Student: The target is a nuclear transport factor 2 family protein from Pseudomonadota.
Target sequence: MSLLTETDLAEIGAVLPRLYAAVGWNTAKAPDWDVFRRCCHRQAVLVPMGSGAATPVPLDAFVAGMEGQRASGAIRSFDEVELGHRIEGYGNLASVRSSFVATIDGIDRRGVTFAHLVREEGRWLILAAAWENEREGAPLPADLI
Starting binder sequence: MPEVKVENFIDDKGKRYVKITVDGDIFNVKKVKMDDEVSAEVDGDRLIVRVNGEIVHDAPPKY

The two are predicted to dock like this:
């Protein structure tokens, strides 16, 4: 039986906070796309749910889309921080539920990311991540705050 | 036409925040003074938030 160690849990738990910190920008800070990509499997899929339909986006396309929002000035500042997480795992597989607050041009939005992580060559990597933003009638899960 | 709501709250520490709801999606305006005037509207595909008449947020409500 391959159970996650305390070291595994610490490493898994750091992946999404690191990814959230890497995507942020403002007038003094650019996104760190190298760090962002290193949090992910090369074939990772990122899935925003905010359009009313799941649109899986390959890693490179997601980075390009976010950089386009920065470069065009459509979003002048973006900051994202994890509020809490829960981890389940087996062997080289982990599922993470992660809650976040994103501050976009000075306005906060909260949400939850469900991420599937895999361990390859000693590293825990995001293979798939999907997220929903908080809506009325559906408060963030209490165990993720 | 989206439904926009603007609601005022006081947190446990006595700090004001303003919850803006756009068709159920929640956006929170923090660091507002008790006497600041906060308004919000949707113009096309953009959410515009003003504090004391000044635009402090102008972005798509979804990303």
């Amino acid at each position: 039986m391959s159970l996650l160690t305390e070291t595994d849990l610490a490493e898994i738990g750091a992946v999404l906070p690191r990814l959230y910190a890497a995507v942020g920008w403002n007038t003094a800070k650019a996104p760190d796309w190298d760090v962002f990509r290193r949090c992910c499997h090369r074939q990772a899929v990122l899935v925003p749910m905010g359009s009313g339909a799941a649109t899986p986006v390959p890693l490179d396309a997601f980075v390009a889309g976010m950089e386009g929002q920065r470069a065009s000035g459509a979003i002048r500042s973006f900051d994202e921080v994890e509020l809490g997480h829960r981890i389940e795992g087996y062997g080289n597989l982990a599922s993470v539920r992660s809650s976040f607050v994103a501050t976009i041009d000075g306005i906060d939005r909260r949400g939850v990311t469900f991420a599937h992580l895999v361990r390859e060559e000693g590293r825990w990597l995001i293979l798939a991540a999907a997220w929903e933003n908080e809506r009325e009638g559906a408060p963030l899960p209490a165990d993720l705050i | 036409m989206p439904e926009v709501k603007v609601e005022n709250f006081i947190d446990d520490k006595g700090k004001r925040y303003v919850k803006i709801t756009v068709d159920g999606d929640i956006f929170n305006v923090k660091k507002v003074k008790m006497d600041d005037e906060v308004s919000a509207e949707v113009d096309g595909d953009r959410l515009i938030v003003r504090v004391n008449g000044e635009i402090v947020h102008d972005a798509p409500p979804k990303y």
The structures and binding effects here are all computed estimates, and only experiments could confirm them. The first variant carries Asp25→Trp/Ile26→Arg, on binder strand 3. Better, worse or a tie?

Tutor: Worse, by prediction, so the starting binder remains the working design. There, binder Asp25 forms a salt bridge with target Arg135, while binder Ile26 pairs backbone to backbone with target Glu134 and packs against target Glu134, Arg135 and Glu136. The variant has no reliably predicted placement, so its new contacts can't be read. One likely factor is the loss of Asp25's negative charge beside a target arginine, but the two mutations can't be separated.

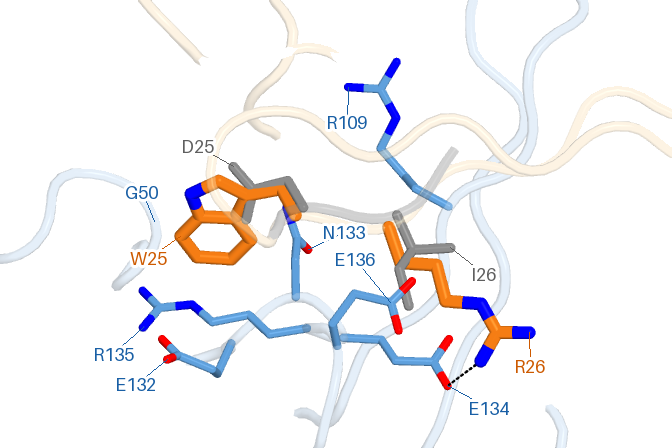
Asp25→Trp/Ile26→Arg near target Arg135 and Glu136, with the old side chains in gray, the new ones in orange and the target's residues in blue. In every panel, a dashed line is a polar contact in that particular model; the discussion ignores those that don't recur across predictions.

Student: Next is Phe9→Lys, on binder strand 1. How would it change the binder's engagement with the target?

Tutor: It is predicted to leave engagement about unchanged, and the working design stays. Neither Phe9 nor its lysine replacement has a steady contact with the target, which probably explains the small effect. Elsewhere, binder Lys19 gains a salt bridge with target Glu136, while binder Thr21 loses its packing there and binder His57 loses a hydrogen bond to the backbone of target Asp105.

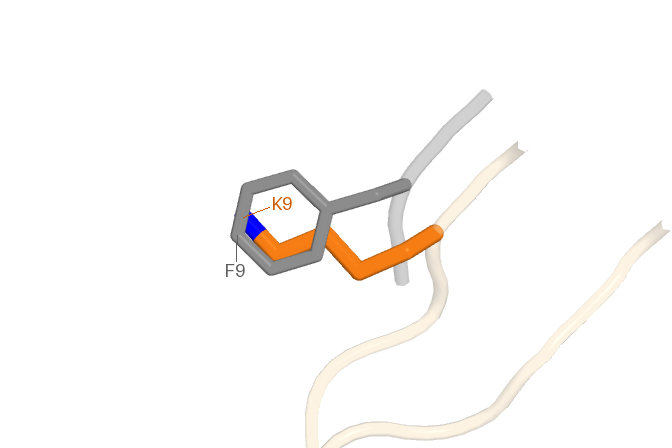
Phe9→Lys on the binder, with no target residue close enough to be drawn.

Student: Imagine a binder that differs from the working design only by Lys19→Arg, on strand 2. How would its affinity compare?

Tutor: Comparable, according to the prediction, so nothing is carried forward. Binder Lys19 only grazes target Glu136, and the arginine makes no steady contact at all. Both side chains are positively charged, so the swap changes little in kind, and a marginal contact probably has little to lose.

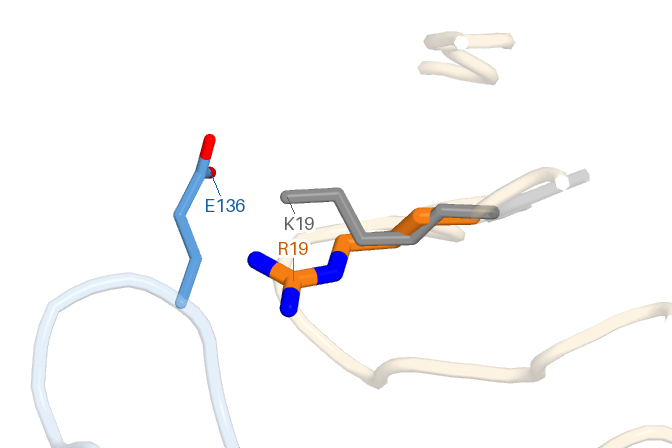
Lys19→Arg on the binder, shown with target Glu136.

Student: Now Phe27→Gln/His57→Met, which alters strands 3 and 6 together. Which tag fits: better, worse or tie?

Tutor: Worse, and by a large predicted margin; the working design is kept. Binder Phe27 packs on target Ile107 and Arg109. Binder His57 packs on target Ile104 and Ile107, and its side chain hydrogen-bonds to the backbone of target Ile104 and Asp105. No dependable placement is predicted for the variant. Putting polar glutamine where Phe27 meets Ile107 may be part of the problem, but the pair doesn't show how much each mutation contributes.

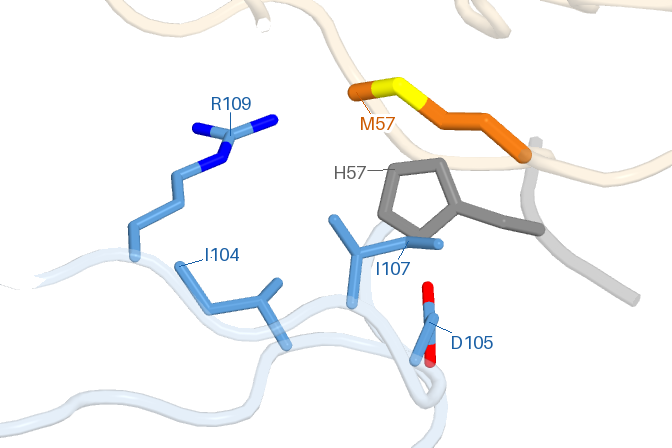
His57→Met on the binder, near target Ile104, Asp105, Ile107 and Arg109.

Student: What about Gly24→Ile/Tyr63→Arg, with one mutation in a loop and the other at the chain's end? Does engagement strengthen or weaken?

Tutor: It is predicted to weaken greatly, so the working design stands. Binder Gly24 pairs backbone to backbone with target Glu136, and binder Tyr63 packs on target Phe78 and Ile104. The variant's placement is too uncertain to show what replaces those contacts. Swapping an aromatic ring for a charged side chain beside Phe78 and Ile104 is a plausible cost, as is adding bulk at Gly24, but neither is isolated.

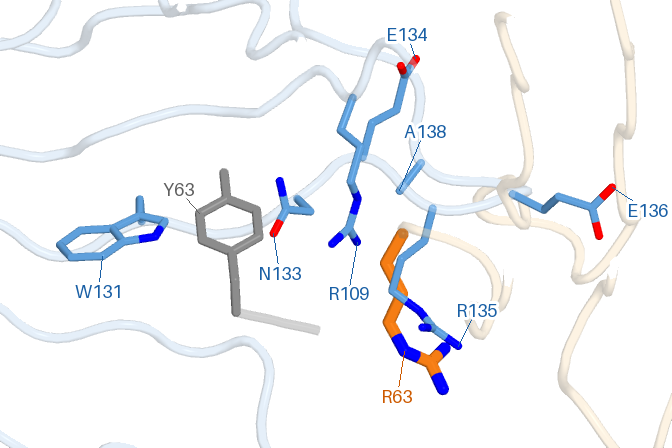
Tyr63→Arg, with the variant laid onto the earlier design's pose, near target residues including Arg109, Trp131 and Arg135.

Student: Gly24 changes again in Gly24→Asp/Pro61→Ile, this time with a loop residue near the binder's end. How would affinity compare with the working design?

Tutor: Roughly equal, as predicted, so neither mutation is adopted. Asp24 keeps the backbone pairing with target Glu136 and adds packing on target Arg135. Ile61 keeps the hydrogen bond from its own backbone to target Arg109. Some charge pairs are exchanged: binder Lys5 loses its salt bridge with Glu136, while binder Lys19 gains one there and binder Asp25 gains one with Arg109. Keeping both backbone links probably helps the variant hold level.

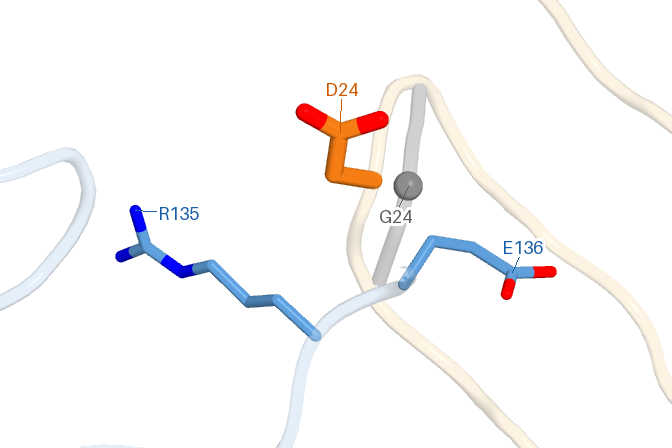
Gly24→Asp on the binder, near target Arg135 and Glu136.

Student: Consider Lys5→Glu/Glu7→Ser, both on strand 1. Better, worse or tie?

Tutor: Tie, on the predictions, and the working design is unchanged. Binder Lys5 has a salt bridge with target Glu136, whereas binder Glu7 sits close to that same residue with a like charge. After the mutations, neither position has a steady contact. Binder Lys19 now forms a salt bridge with Glu136, which may offset the loss of Lys5's.

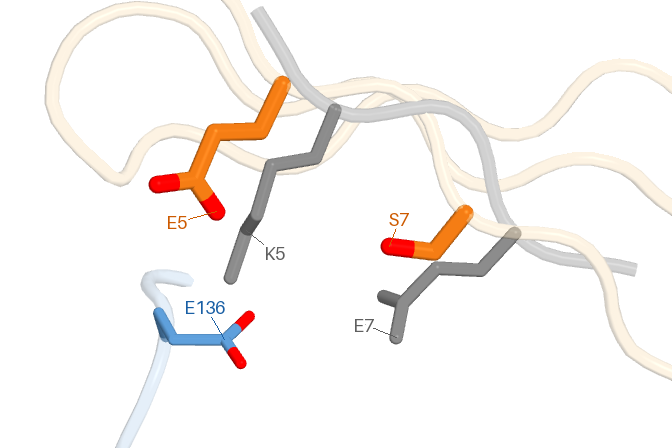
Lys5→Glu/Glu7→Ser on the binder, shown with target Glu136.

Student: How would Asn28→Gly/His57→Asp, on strands 3 and 6, change engagement?

Tutor: Engagement is predicted to stay about the same, though the binder sits differently on the target. The working design is retained. Binder Asn28 loses its backbone pairing with target Asp108. Asp57 no longer reaches target Ile104, Asp105 or Ile107 and only grazes target Ser51 and Gly52. With the whole pose shifted, these local contacts don't explain why the result holds level.

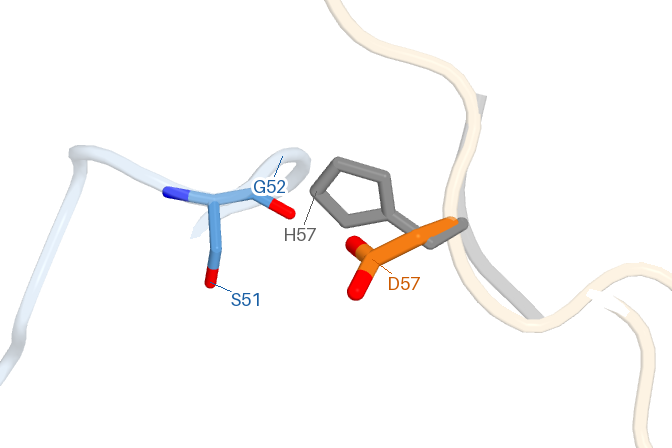
His57→Asp, with the old binder laid onto the new pose, near target Ser51 and Gly52.

Student: Suppose the only difference is Glu7→Phe on strand 1. Would affinity be higher, lower or comparable?

Tutor: Much lower, by prediction, so Glu7 stays in the working design. Binder Glu7 sits near target Glu136, an unfavorable pairing of like charges, yet removing that charge this way doesn't help. The variant has no trustworthy placement. A large, greasy ring is probably a poor neighbor for charged Glu136; small, polar serine was tolerated here, though alongside Lys5→Glu.

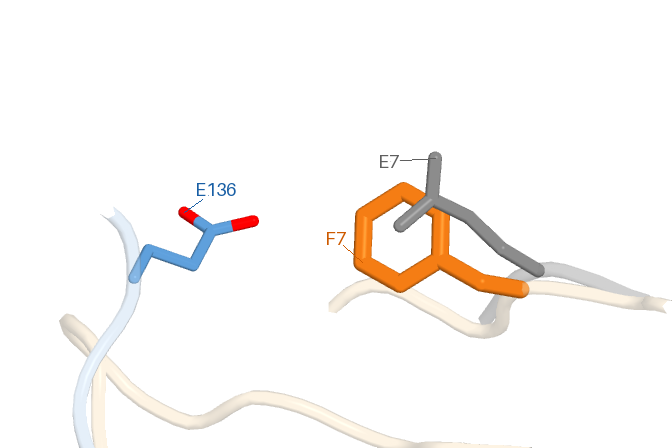
Glu7→Phe, with the variant laid onto the earlier design's pose, near target Glu136.

Student: Phe27 returns on its own as Phe27→Leu. Which tag does it get?

Tutor: Tie, as predicted, and the working design keeps its phenylalanine. Leu27 still packs on target Ile107 and Arg109, as Phe27 does. Both side chains are hydrophobic, so this spot may need a greasy surface more than an aromatic ring. Nearby, binder Val49 gains packing on Ile107, and binder Tyr63 gains a hydrogen bond to target Glu80 and packing on target Phe100.

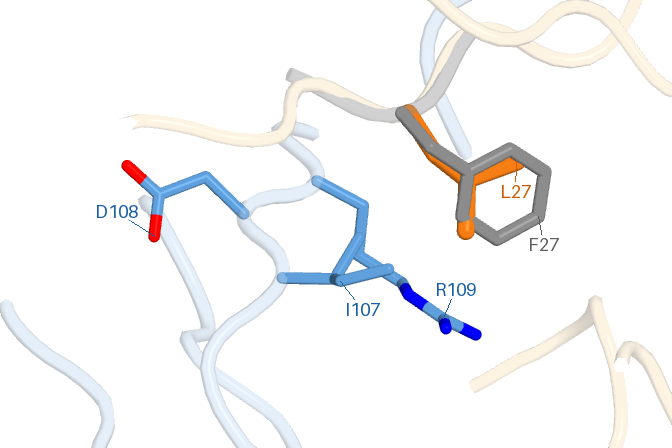
Phe27→Leu on the binder, near target Ile107, Asp108 and Arg109.

Student: Then Ile26→Glu, by itself on strand 3. What does it do to engagement?

Tutor: It is predicted to weaken it, so Ile26 stays. In the working design, this isoleucine packs on target Glu134, Arg135 and Glu136, and its backbone pairs with that of Glu134. No placement of the variant is predicted with confidence. A negative charge beside two target glutamates would probably be repelled, even with Arg135 between them.

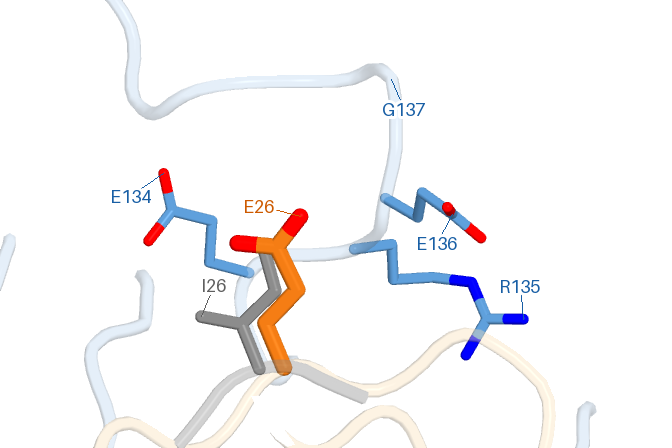
Ile26→Glu on the binder, near target Glu134, Arg135, Glu136 and Gly137.

Student: His57→Ala/Pro61→Tyr changes strand 6 and the loop after it. How would affinity compare?

Tutor: Far higher, in the prediction, so both mutations enter the working design. Ala57 gives up the histidine's hydrogen bonds to the backbone of target Ile104 and Asp105, but packs on target Gly106 and Ile107. Tyr61 only skims target Arg109, without the backbone hydrogen bond Pro61 made. Elsewhere, binder Asp25 adds a salt bridge with Arg109, and binder Arg46 gains one with Asp105. Those new charge pairs may contribute, but the gain can't be assigned to either mutation.

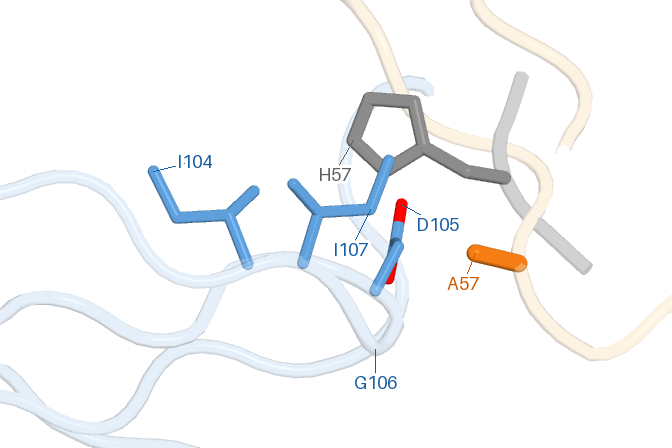
His57→Ala on the binder, near target Ile104, Asp105, Gly106 and Ile107.

Student: With those two carried forward, take Asp25→Tyr. Better, worse or tie?

Tutor: Worse, by prediction; Asp25 remains in the working design. It now forms salt bridges with both target Arg109 and Arg135. Tyr25 still makes contacts, packing on target Asn133 and Arg135 and hydrogen-bonding through its side chain to the backbone of target Gly50. It has no negative charge to pair with the arginines, though, which likely outweighs those gains. Binder Arg46 also loses its salt bridge with target Asp105.

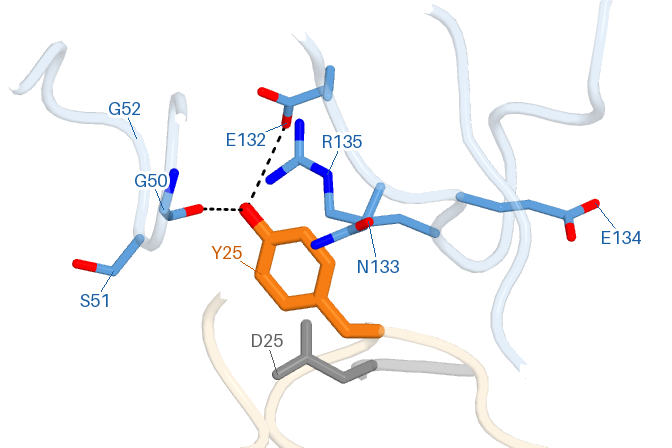
Asp25→Tyr on the binder, near target Gly50, Asn133 and Arg135.

Student: How would Pro60→Ser, at the end of strand 6, alter engagement?

Tutor: The prediction is weaker engagement, so the proline is kept. Binder Pro60 packs on target Ile75 and Ile104, while Ser60 has no steady contact. Serine is smaller and more polar, so it probably can't replace that hydrophobic packing. Binder Arg46 also loses its salt bridge with target Asp105 and ends up near target Arg76, a like charge.

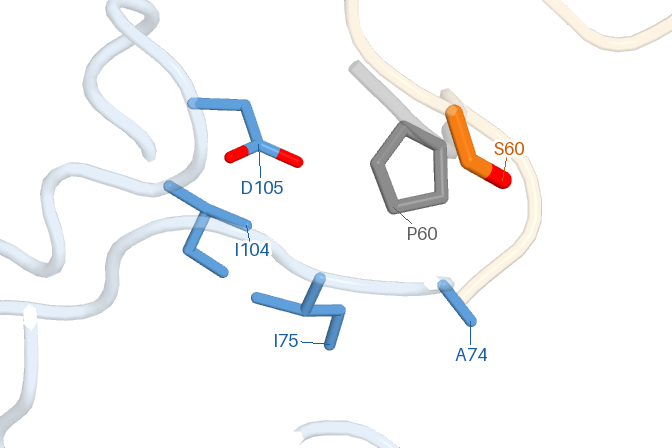
Pro60→Ser on the binder, near target Ala74, Ile75, Ile104 and Asp105.

Student: Imagine that only Phe27→Glu separates a variant from the working design. Where does its affinity land?

Tutor: Far lower, as predicted, and Phe27 stays. The phenylalanine packs on target Ile107 and Arg109, but the glutamate variant has no clear predicted placement. A charged side chain is probably a poor partner for Ile107, even with Arg109 nearby. Here the mutation stands alone, so the loss belongs to it.

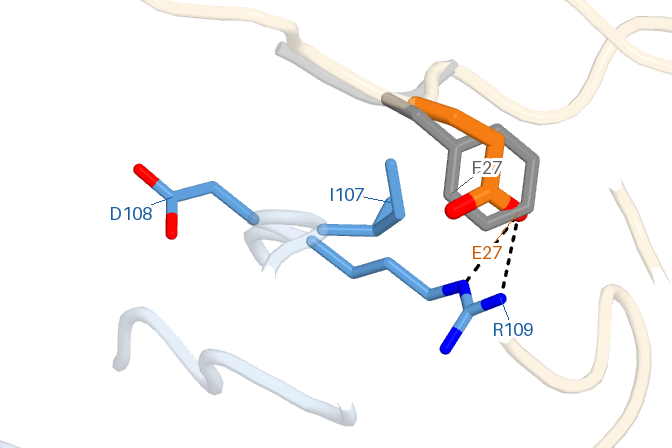
Phe27→Glu on the binder, near target Ile107, Asp108 and Arg109.

Student: Gly24→Asp/Phe27→Thr pairs two positions already discussed. What tag?

Tutor: Worse, by a wide predicted margin, so neither is adopted. In the working design, Gly24 pairs through its backbone with target Glu136, and Phe27 packs on target Ile107 and Arg109. The variant's position on the target is unresolved. Threonine is smaller and more polar than phenylalanine, which probably hurts at Ile107. Gly24→Asp was tolerated earlier alongside Pro61→Ile, but this pair doesn't isolate either mutation.

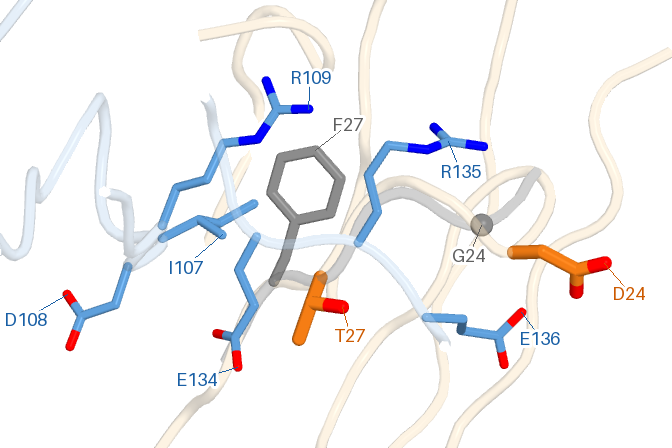
Gly24→Asp/Phe27→Thr, with the variant laid onto the earlier design's pose, near target Ile107, Arg109 and Glu136.

Student: Next, Ala59→Phe on strand 6. How does engagement change?

Tutor: It is predicted to strengthen greatly, and Phe59 joins the working design. Ala59 packs only on target Ile107; Phe59 packs on target Ile104, Asp105 and Ile107. The larger hydrophobic side chain probably covers more of this surface. The variant does lose Arg46's salt bridge with Asp105, but binder Val29 gains packing on Ile107 and the backbone of binder Val56 gains a hydrogen bond to target Arg76.

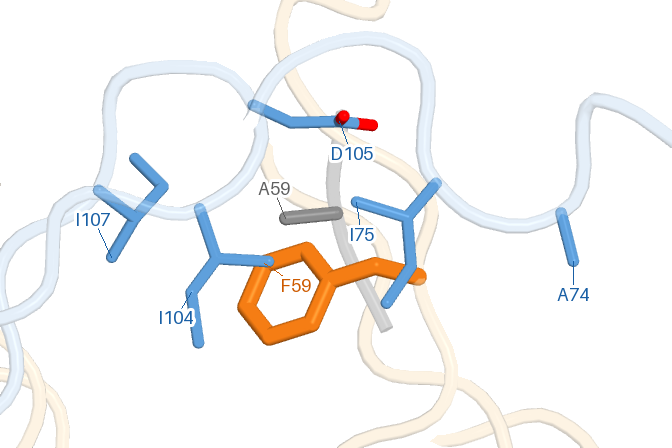
Ala59→Phe on the binder, near target Ala74, Ile75, Ile104, Asp105 and Ile107.

Student: Now that Phe59 is in place, how would Pro60→Met compare in affinity?

Tutor: Lower, according to the prediction, so Pro60 is retained. It packs on target Ala74 and Ile75, whereas Met60 merely brushes target Gln69. Methionine is hydrophobic too, so greasiness alone doesn't seem to be enough; proline's compact, rigid shape may suit this spot better. Binder Arg46 also loses its side-chain hydrogen bond to the backbone of Ala74, and Phe59 loses its packing on target Asp105.

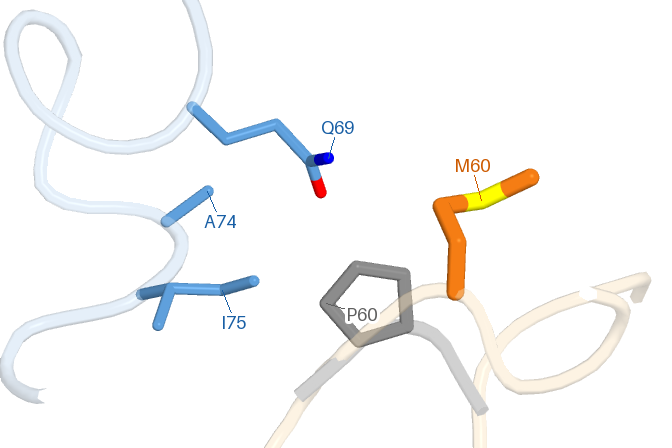
Pro60→Met on the binder, near target Gln69, Ala74 and Ile75.

Student: And Lys62→Ala, in the loop near the binder's end: better, worse or tie?

Tutor: Tie, by prediction, so the lysine stays. Binder Lys62 has only a glancing contact with target Gly50, and Ala62 has none that lasts. So little contact was probably worth little. Binder Lys19 gains a salt bridge with target Glu136.

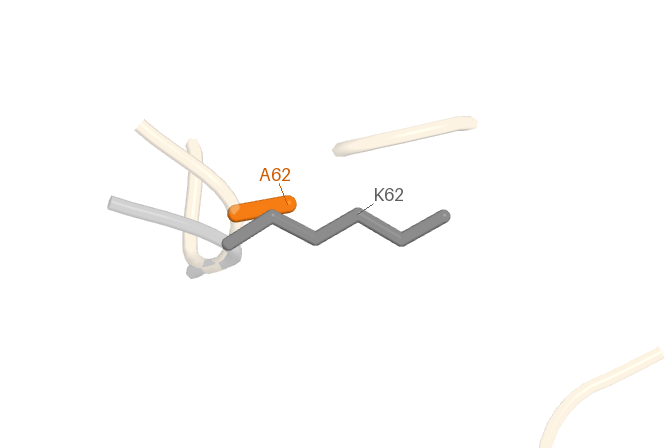
Lys62→Ala on the binder, with no target residue close enough to be drawn.

Student: Which design is the overall best, then?

Tutor: It is the starting binder with His57→Ala, Pro61→Tyr and Ala59→Phe, and it is predicted to bind far better than the start.
Final binder sequence: MPEVKVENFIDDKGKRYVKITVDGDIFNVKKVKMDDEVSAEVDGDRLIVRVNGEIVADFPYKY

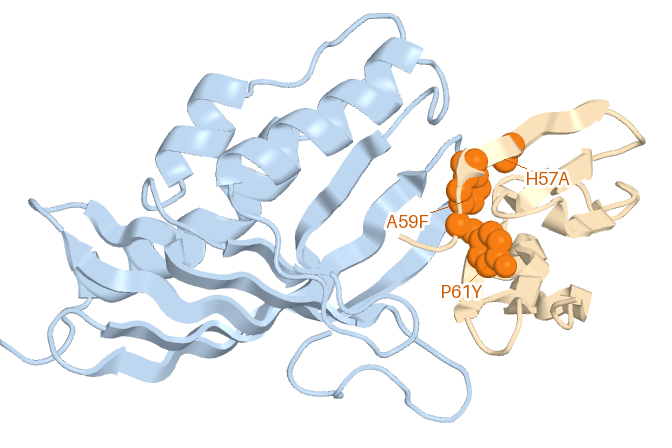
The whole final complex, with the target in pale blue, the binder in pale orange and the side chains that differ from the start as orange spheres.

Student: What does this target seem to want from a binder?

Tutor: The predictions favor a hydrophobic patch over target Ile104 and Ile107, flanked by well-placed charge. At binder position 27, phenylalanine or leucine suits Ile107; glutamate alone is predicted to be very damaging, and glutamine and threonine fare badly in pairs. At position 59, phenylalanine is strongly favored over alanine. Position 60 favors proline against target Ala74 and Ile75, since both serine and methionine are predicted to be worse.

Position 25 favors aspartate, whose negative charge can meet target Arg109 and Arg135. Next to it, isoleucine at 26 suits the stretch from Glu134 to Glu136, where glutamate is predicted to weaken binding. Position 7 is best kept free of a large aromatic, although its glutamate doesn't look essential.

Some lessons stay tentative. Alanine at 57 and tyrosine at 61 are favored as a pair, with their separate shares unknown. Gly24 accepts aspartate in one pair, while isoleucine there appears only in a failing pair with Tyr63→Arg. Positions 9, 19 and 62 barely meet the target, and the single mutations tried there are predicted to change little, so the predictions favor looking for gains at the central patch instead.